# Sequence changes in a minibinder against a DUF2442 protein

The target is a bacterial DUF2442 domain-containing protein.

Target sequence: MSTSAANDLRANTAATTILVTDDVLHVVLADGRELSVPLVWFPRLLAGTAAQRANWRLIGGGVGVHWPDLDEDVSVAGLLRGMRAPT

Starting binder sequence: SKLGEIILRIFYEKYGVLDKYFYEEGLELARNMDDPKTAAIFYDFMSYLKEEKSKIFKKVYKEAEKEFAAQ

Predicted complex (target, then binder):
């Protein structure tokens, strides 16, 4: 399968903005959709300070998100499928 | 990129660094490097592993090169 169409779809579902509150991981996608999942799904994020939670970087143009201070990685595809950190 | 695919598999299977969906997205990128946009995204993904998982990356790269050379 040519990946040109897959790249276009990936660009549309890429993460662009992240917000971590005390209770929620919120992700804004390139196509305007927004995801909110319980922060308890990701114990490393839950245990982090506000500054550590705010210090994130996009991976692969938004395929995923990495928090360097917490060594946490989250894929957008995983979030869309309800994936949470293993216990 | 065959080497890229091996690198991702070892990260996922042996070291547990990537979740399933990261691994699957990475594999698709590695398999479609003839597209320049895909190649750029793949190199950014590899750069993230090299920079943010550096101790594991050194081990994985050495193991992957050995496996690749055996093919």
């Amino acid at each position: 399968m040519s990946t040109s169409a897959a790249n276009d779809l990936r660009a549309n579902t890429a993460a662009t903005t992240i917000l971590v509150t005390d209770d929620v991981l919120h992700v804004v996608l390139a196509d305007g959709r927004e995801l909110s999942v319980p922060l308890v799904w990701f114990p490393r994020l839950l245990a982090g300070t506000a500054a550590q939670r705010a210090n994130w970087r996009l991976i692969g143009g938004g395929v995923g998100v990495h928090w360097p201070d917490l060594d946490e990685d989250v894929s957008v595809a995983g979030l869309l499928r309800g994936m949470r950190a293993p216990t | 990129s065959k080497l890229g695919e091996i690198i991702l598999r070892i990260f996922y299977e042996k070291y547990g660094v990537l979740d399933k969906y990261f691994y699957e997205e990475g594999l698709e990128l590695a398999r479609n490097m003839d597209d320049p946009k895909t190649a750029a995204i793949f190199y950014d993904f590899m750069s993230y592993l090299k920079e943010e998982k550096s101790k594991i990356f050194k081990k994985v790269y050495k193991e992957a090169e050995k496996e690749f050379a055996a093919q």

All structures, and the effects of every change on binding, are computed predictions rather than measurements.

## L to K at position 18 and I to A at position 41

Predicted binding by this variant surpasses that of the starting design. In a binder loop, L18 has no stable partner, whereas K18 touches target P86, although it nears the like-charged target R44. In the binder's third helix, A41 rests on target G60, as I41 does. Alanine may let the helix sit closer, since binder F45 now reaches target G60 and V63, but neither change is tested alone. Both carry forward into the baseline, the best design so far.

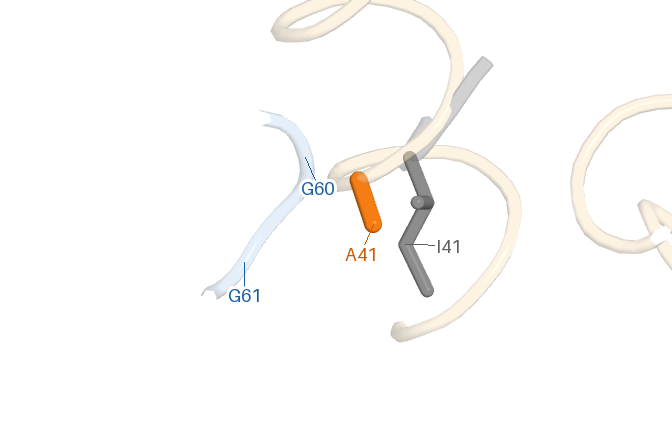
I to A at binder position 41 beside target G60 and G61, with the old side chain gray, the new one orange and target residues blue. In every panel, a dashed line is a polar contact in that particular model; the description keeps to bonds found in a majority of the models.

## A to T at position 41 and Y to L at position 48

This pair badly hurts predicted binding, and the variant cannot be placed reliably on the target. In the baseline, binder Y48 lies against target I59 and H66 and hydrogen-bonds to target D73. Leucine may cover that patch poorly, or the branched threonine may crowd target G60. The baseline stays.

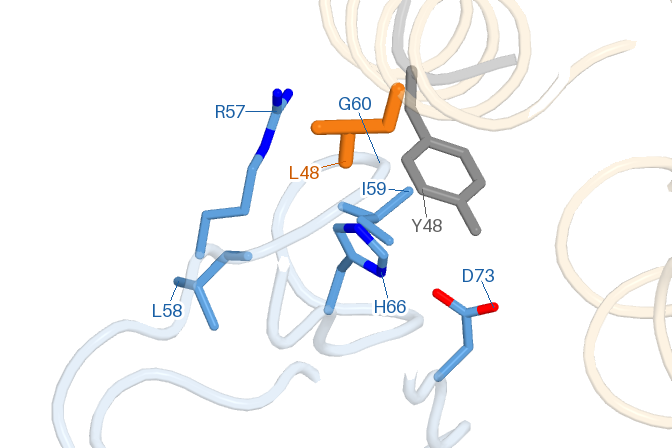
Y to L at binder position 48, overlaid on the baseline pose near target I59, H66 and D73.

## A to N at position 41 and D to L at position 44

Introducing these changes sharply decreases predicted affinity and leaves no dependable model of the complex. In the baseline, binder D44 forms a salt bridge with target R57 and a hydrogen bond to the backbone of target G60. Leucine can make neither, though the larger residue at position 41 may also contribute. Neither change is kept.

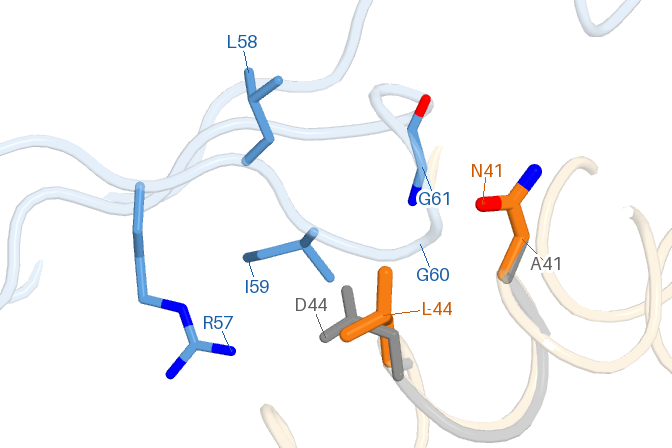
D to L at binder position 44 and A to N at position 41, overlaid on the baseline pose near target R57, G60 and G61.

## A to H at position 41 and E to L at position 52

With these changes, the binder is expected to bind less avidly than the baseline, which is retained. Binder H41 extends across target G60 and G61. Binder L52 still touches target H66 but lacks the glutamate's hydrogen bond, and binder E25 loses its salt bridge to target R10. Added bulk or lost polar contacts could be responsible.

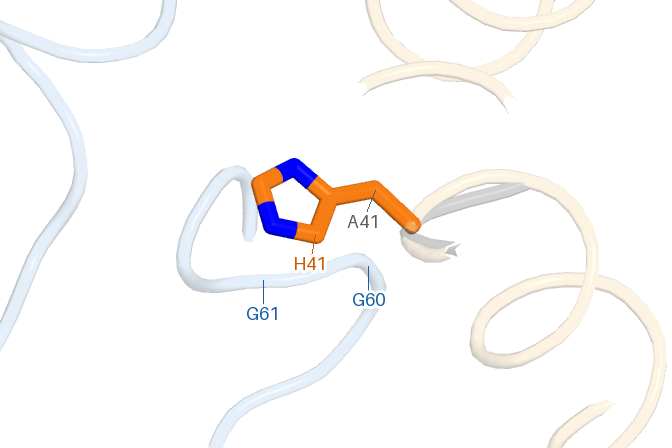
A to H at binder position 41 beside target G60 and G61.

## Y to D at position 21

This change worsens predicted binding and is dropped. Y21, in the binder's second helix, spreads over target A77, G78, R81 and M83. Aspartate stays on G78 and forms a salt bridge with R81 but leaves A77 and M83, while binder D19 loses its hydrogen bond to target S75. A charge pair apparently cannot replace the ring's broad packing.

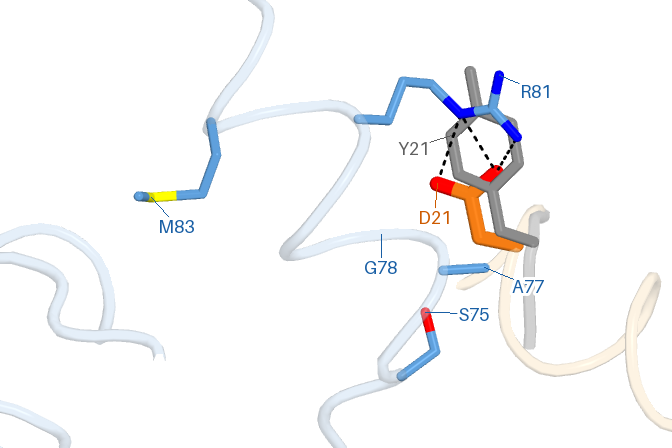
Y to D at binder position 21 beside target A77, G78, R81 and M83.

## E to F at position 25

Modelled binding by this variant trails that of the baseline, so the glutamate stays. Binder E25 pairs with target R10 and touches target V63 and A77. Phenylalanine gives up the salt bridge and meets target A5, V63 and G64. The binder shifts, and its Y21 comes off target A77 and G78, suggesting that the new ring fits only at its neighbor's expense.

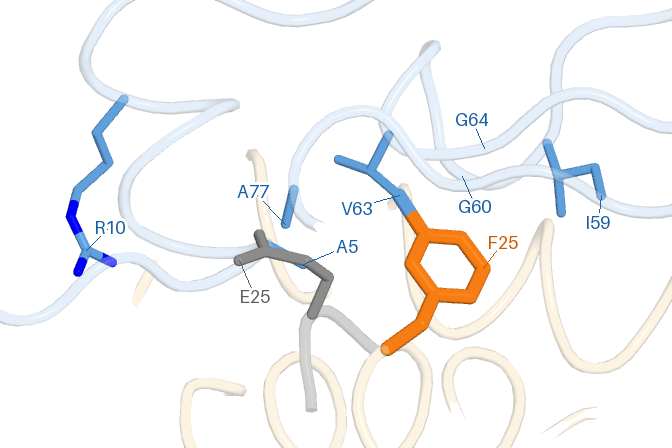
E to F at binder position 25 among target A5, R10, V63, G64 and A77.

## D to N at position 35 and Y to K at position 48

Together these changes severely hurt computed binding, with no trustworthy bound arrangement, and both are discarded. In the baseline, binder D35 touches target N7 from a loop. Asparagine removes its charge, while lysine replaces the ring on target I59 and H66 with a flexible, charged chain. Either could disrupt the fit.

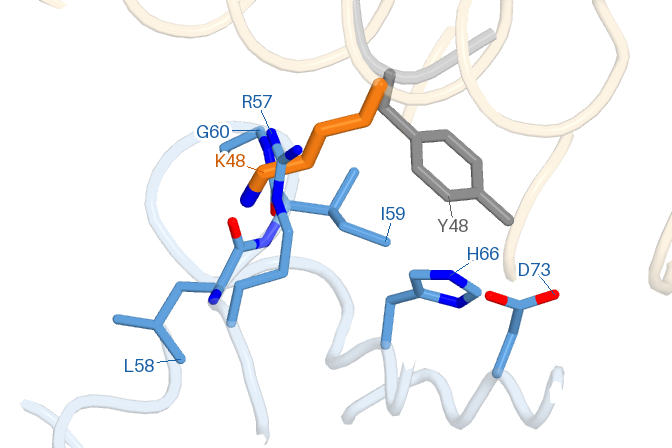
Y to K at binder position 48, overlaid on the baseline pose near target I59, H66 and D73.

## A to L at position 41

Introducing leucine here decreases predicted affinity, so alanine remains. Both side chains touch target G60. Binder E52 gains a salt bridge to target R57, but binder D35 leaves target N7. This isolated change supports the inference that a small side chain best allows a close approach to the target's glycine loop.

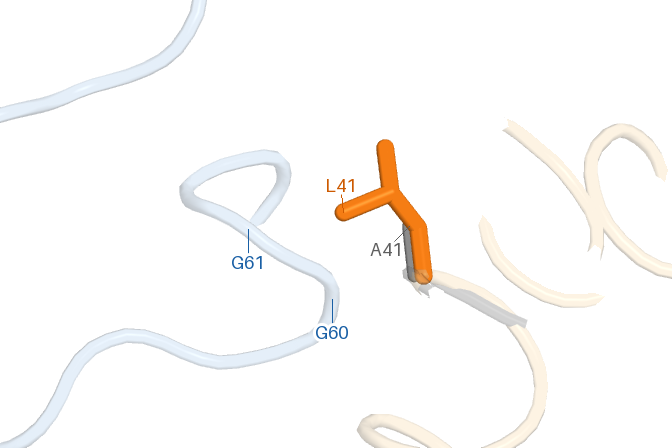
A to L at binder position 41 beside target G60 and G61.

## Y to E at position 21 and E to M at position 25

With this pair, the binder is predicted to hold the target less tightly, and the baseline stands. Binder E21 makes no lasting contact, leaving the tyrosine's patch. Binder M25 retains target V63 but loses target R10 and A77. The binder shifts, its second helix now touching target A5 and A6, plausibly because it has lost its anchors.

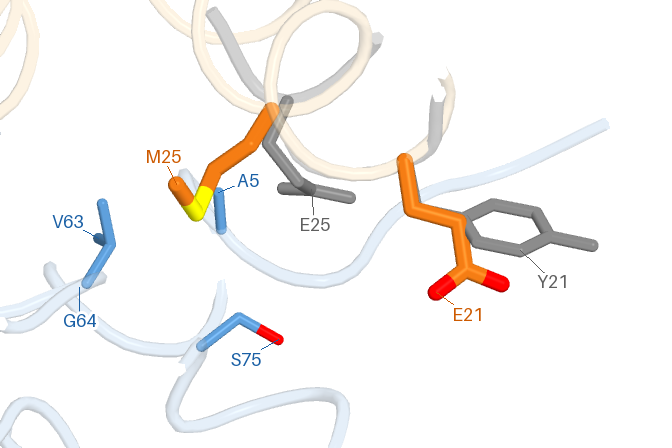
Y to E at binder position 21 and E to M at position 25 near target A5, V63, G64 and S75, with the old binder overlaid on the new pose.

## Y to F at position 48

Removing the tyrosine hydroxyl improves predicted binding, and this variant becomes the baseline. Binder F48 keeps the packing against target I59 and H66 without the hydrogen bond to target D73, so the ring appears to be what matters. Burying a hydroxyl costs its interactions with water, which a hydrogen bond may not repay. Elsewhere, binder K18 gains a salt bridge to target E72, while binder E25 and E51 lose theirs, so the contacts alone do not explain the gain.

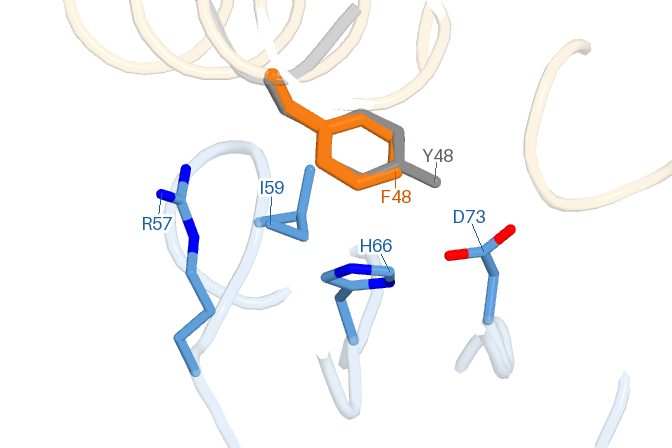
Y to F at binder position 48 beside target R57, I59, H66 and D73.

## Y to L at position 21 and A to Q at position 41

Predicted binding by this variant falls far behind that of the new baseline, and it is set aside. Binder L21 reaches target R81 and M83 but no longer A77 or G78. Binder Q41 adds a hydrogen bond to the backbone of target G60, which seemingly cannot offset the reduced coverage, the added bulk, or both.

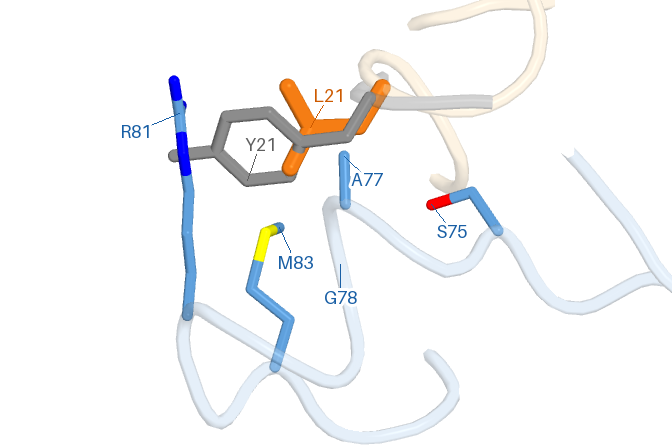
Y to L at binder position 21 beside target A77, G78, R81 and M83.

## T to L at position 38 and E to D at position 52

These changes greatly hurt modelled binding and are not retained. Binder T38 hydrogen-bonds to target N7 and R10, whereas leucine only rests against target A6, L9 and R10. At binder position 52, the shorter aspartate just grazes target H66, which the glutamate lies against. Either loss could matter.

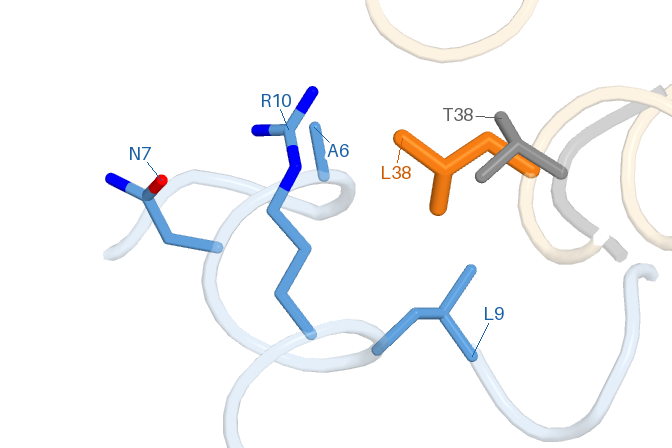
T to L at binder position 38 beside target A6, N7, L9 and R10.

## D to F at position 35

Introducing phenylalanine steeply lowers predicted affinity, leaving the binder's placement uncertain, so the aspartate stays. Binder D35 sits against target N7 in the baseline. A large hydrophobic ring may be unsuited to this polar spot, although that modest contact does not explain the size of the drop.

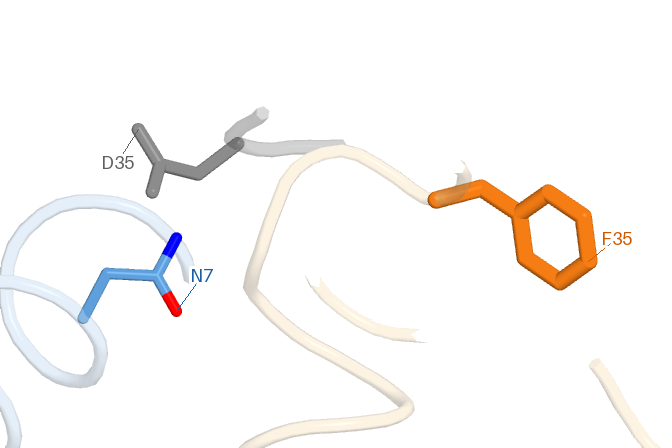
D to F at binder position 35, overlaid on the baseline pose near target N7.

## L to Y at position 29

With tyrosine here, the binder is expected to bind far less avidly, and the leucine is kept. Both residues contact target R10 and V63, and tyrosine adds a hydrogen bond to the backbone of target G60. However, binder F22 leaves target V74 and binder E25 leaves target A77, suggesting that the larger side chain disturbs the seating of the second helix.

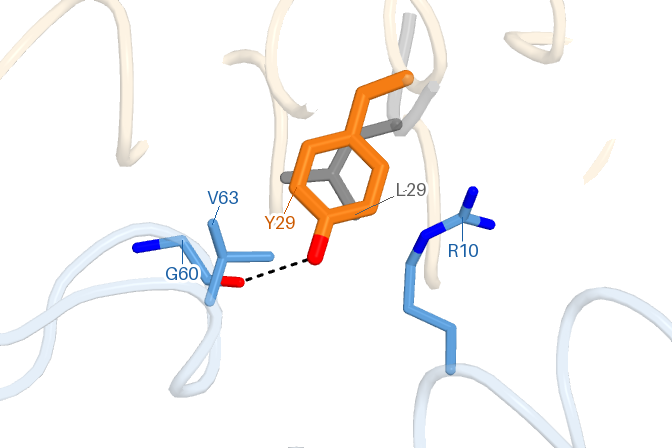
L to Y at binder position 29 beside target R10, G60 and V63.

## K to F at position 18 and K to E at position 20

This combination worsens computed binding, leaving the baseline in place. Binder F18 forfeits the lysine's salt bridge to target E72, hydrogen bond to the backbone of target D71 and packing against target P86. Binder E20 loses a faint contact with target M83. Removing positive charge near these acidic target residues may contribute, but the two effects cannot be separated.

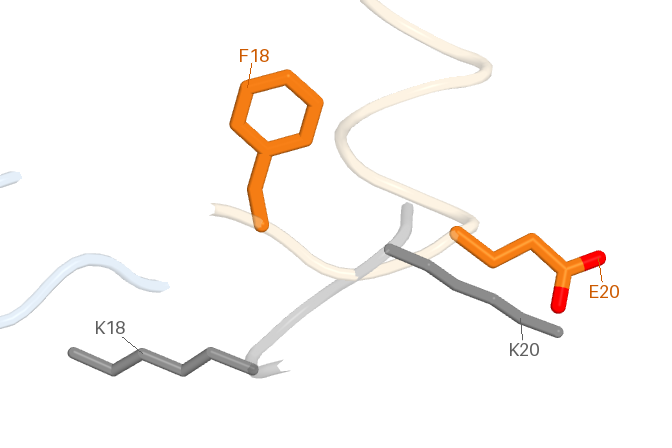
K to F at binder position 18 and K to E at position 20, with the old binder overlaid on the new pose and no target residue near enough to draw.

## K to F at position 18 and F to L at position 22

Predicted binding by this variant surpasses that of the baseline, and both changes are kept. Binder F18 again has no stable partner, though it removes the like charge near target R44. Binder L22 keeps target I59 and S75 and trades G64, D73 and V74 for V63. Binder D44 gains a hydrogen bond to the backbone of target G61, and binder E51 regains its salt bridge to target R57. The smaller leucine may help the third helix settle, but neither change is isolated.

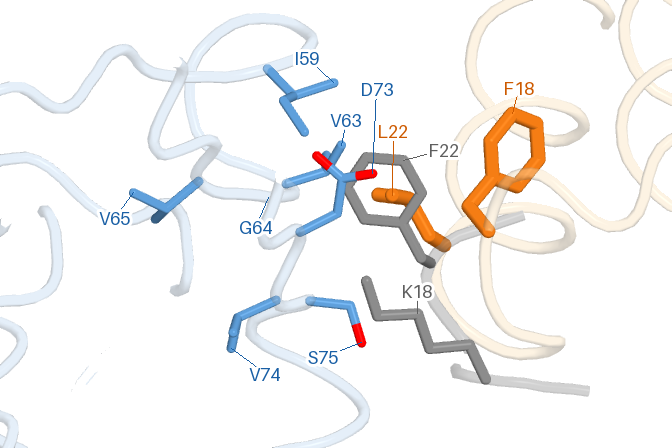
F to L at binder position 22 and K to F at position 18, with target I59, V63, G64, D73, V74 and S75.

## Final design and predicted preferences

This last variant ranks highest, with predicted binding far better than the start. It carries L to F at position 18, F to L at position 22, I to A at position 41 and Y to F at position 48, and its interface is modelled with confidence.

Final binder sequence: SKLGEIILRIFYEKYGVFDKYLYEEGLELARNMDDPKTAAAFYDFMSFLKEEKSKIFKKVYKEAEKEFAAQ

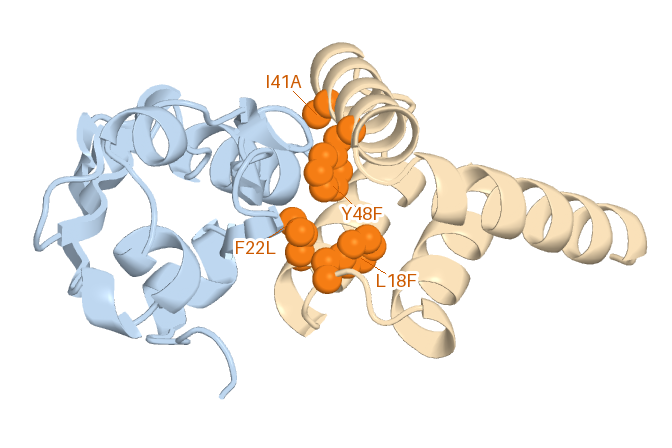
The whole final complex, with the target pale blue, the binder pale orange and side chains that differ from the start as orange spheres.

The predictions favor hydrophobic packing on target I59, V63 and H66, supplied by binder L22, F45 and F48, with phenylalanine preferred to tyrosine at position 48. They also favor a broad ring at binder position 21, over target G78, R81 and M83, and a small residue at position 41. Polar contacts surround this core: binder D44 bonds to the backbone of target G60 and G61, binder E51 and E52 pair with target R57, and binder K53 pairs with target D71 and D73.

The predictions disfavor an acid at binder position 21, added bulk at position 41, and the aromatic replacements tried at positions 25, 29 and 35. Paired changes suggest, less firmly, keeping binder T38, D44 and the ring at position 48. A new hydrogen bond or salt bridge does not reliably improve predicted binding when it comes at the cost of existing packing.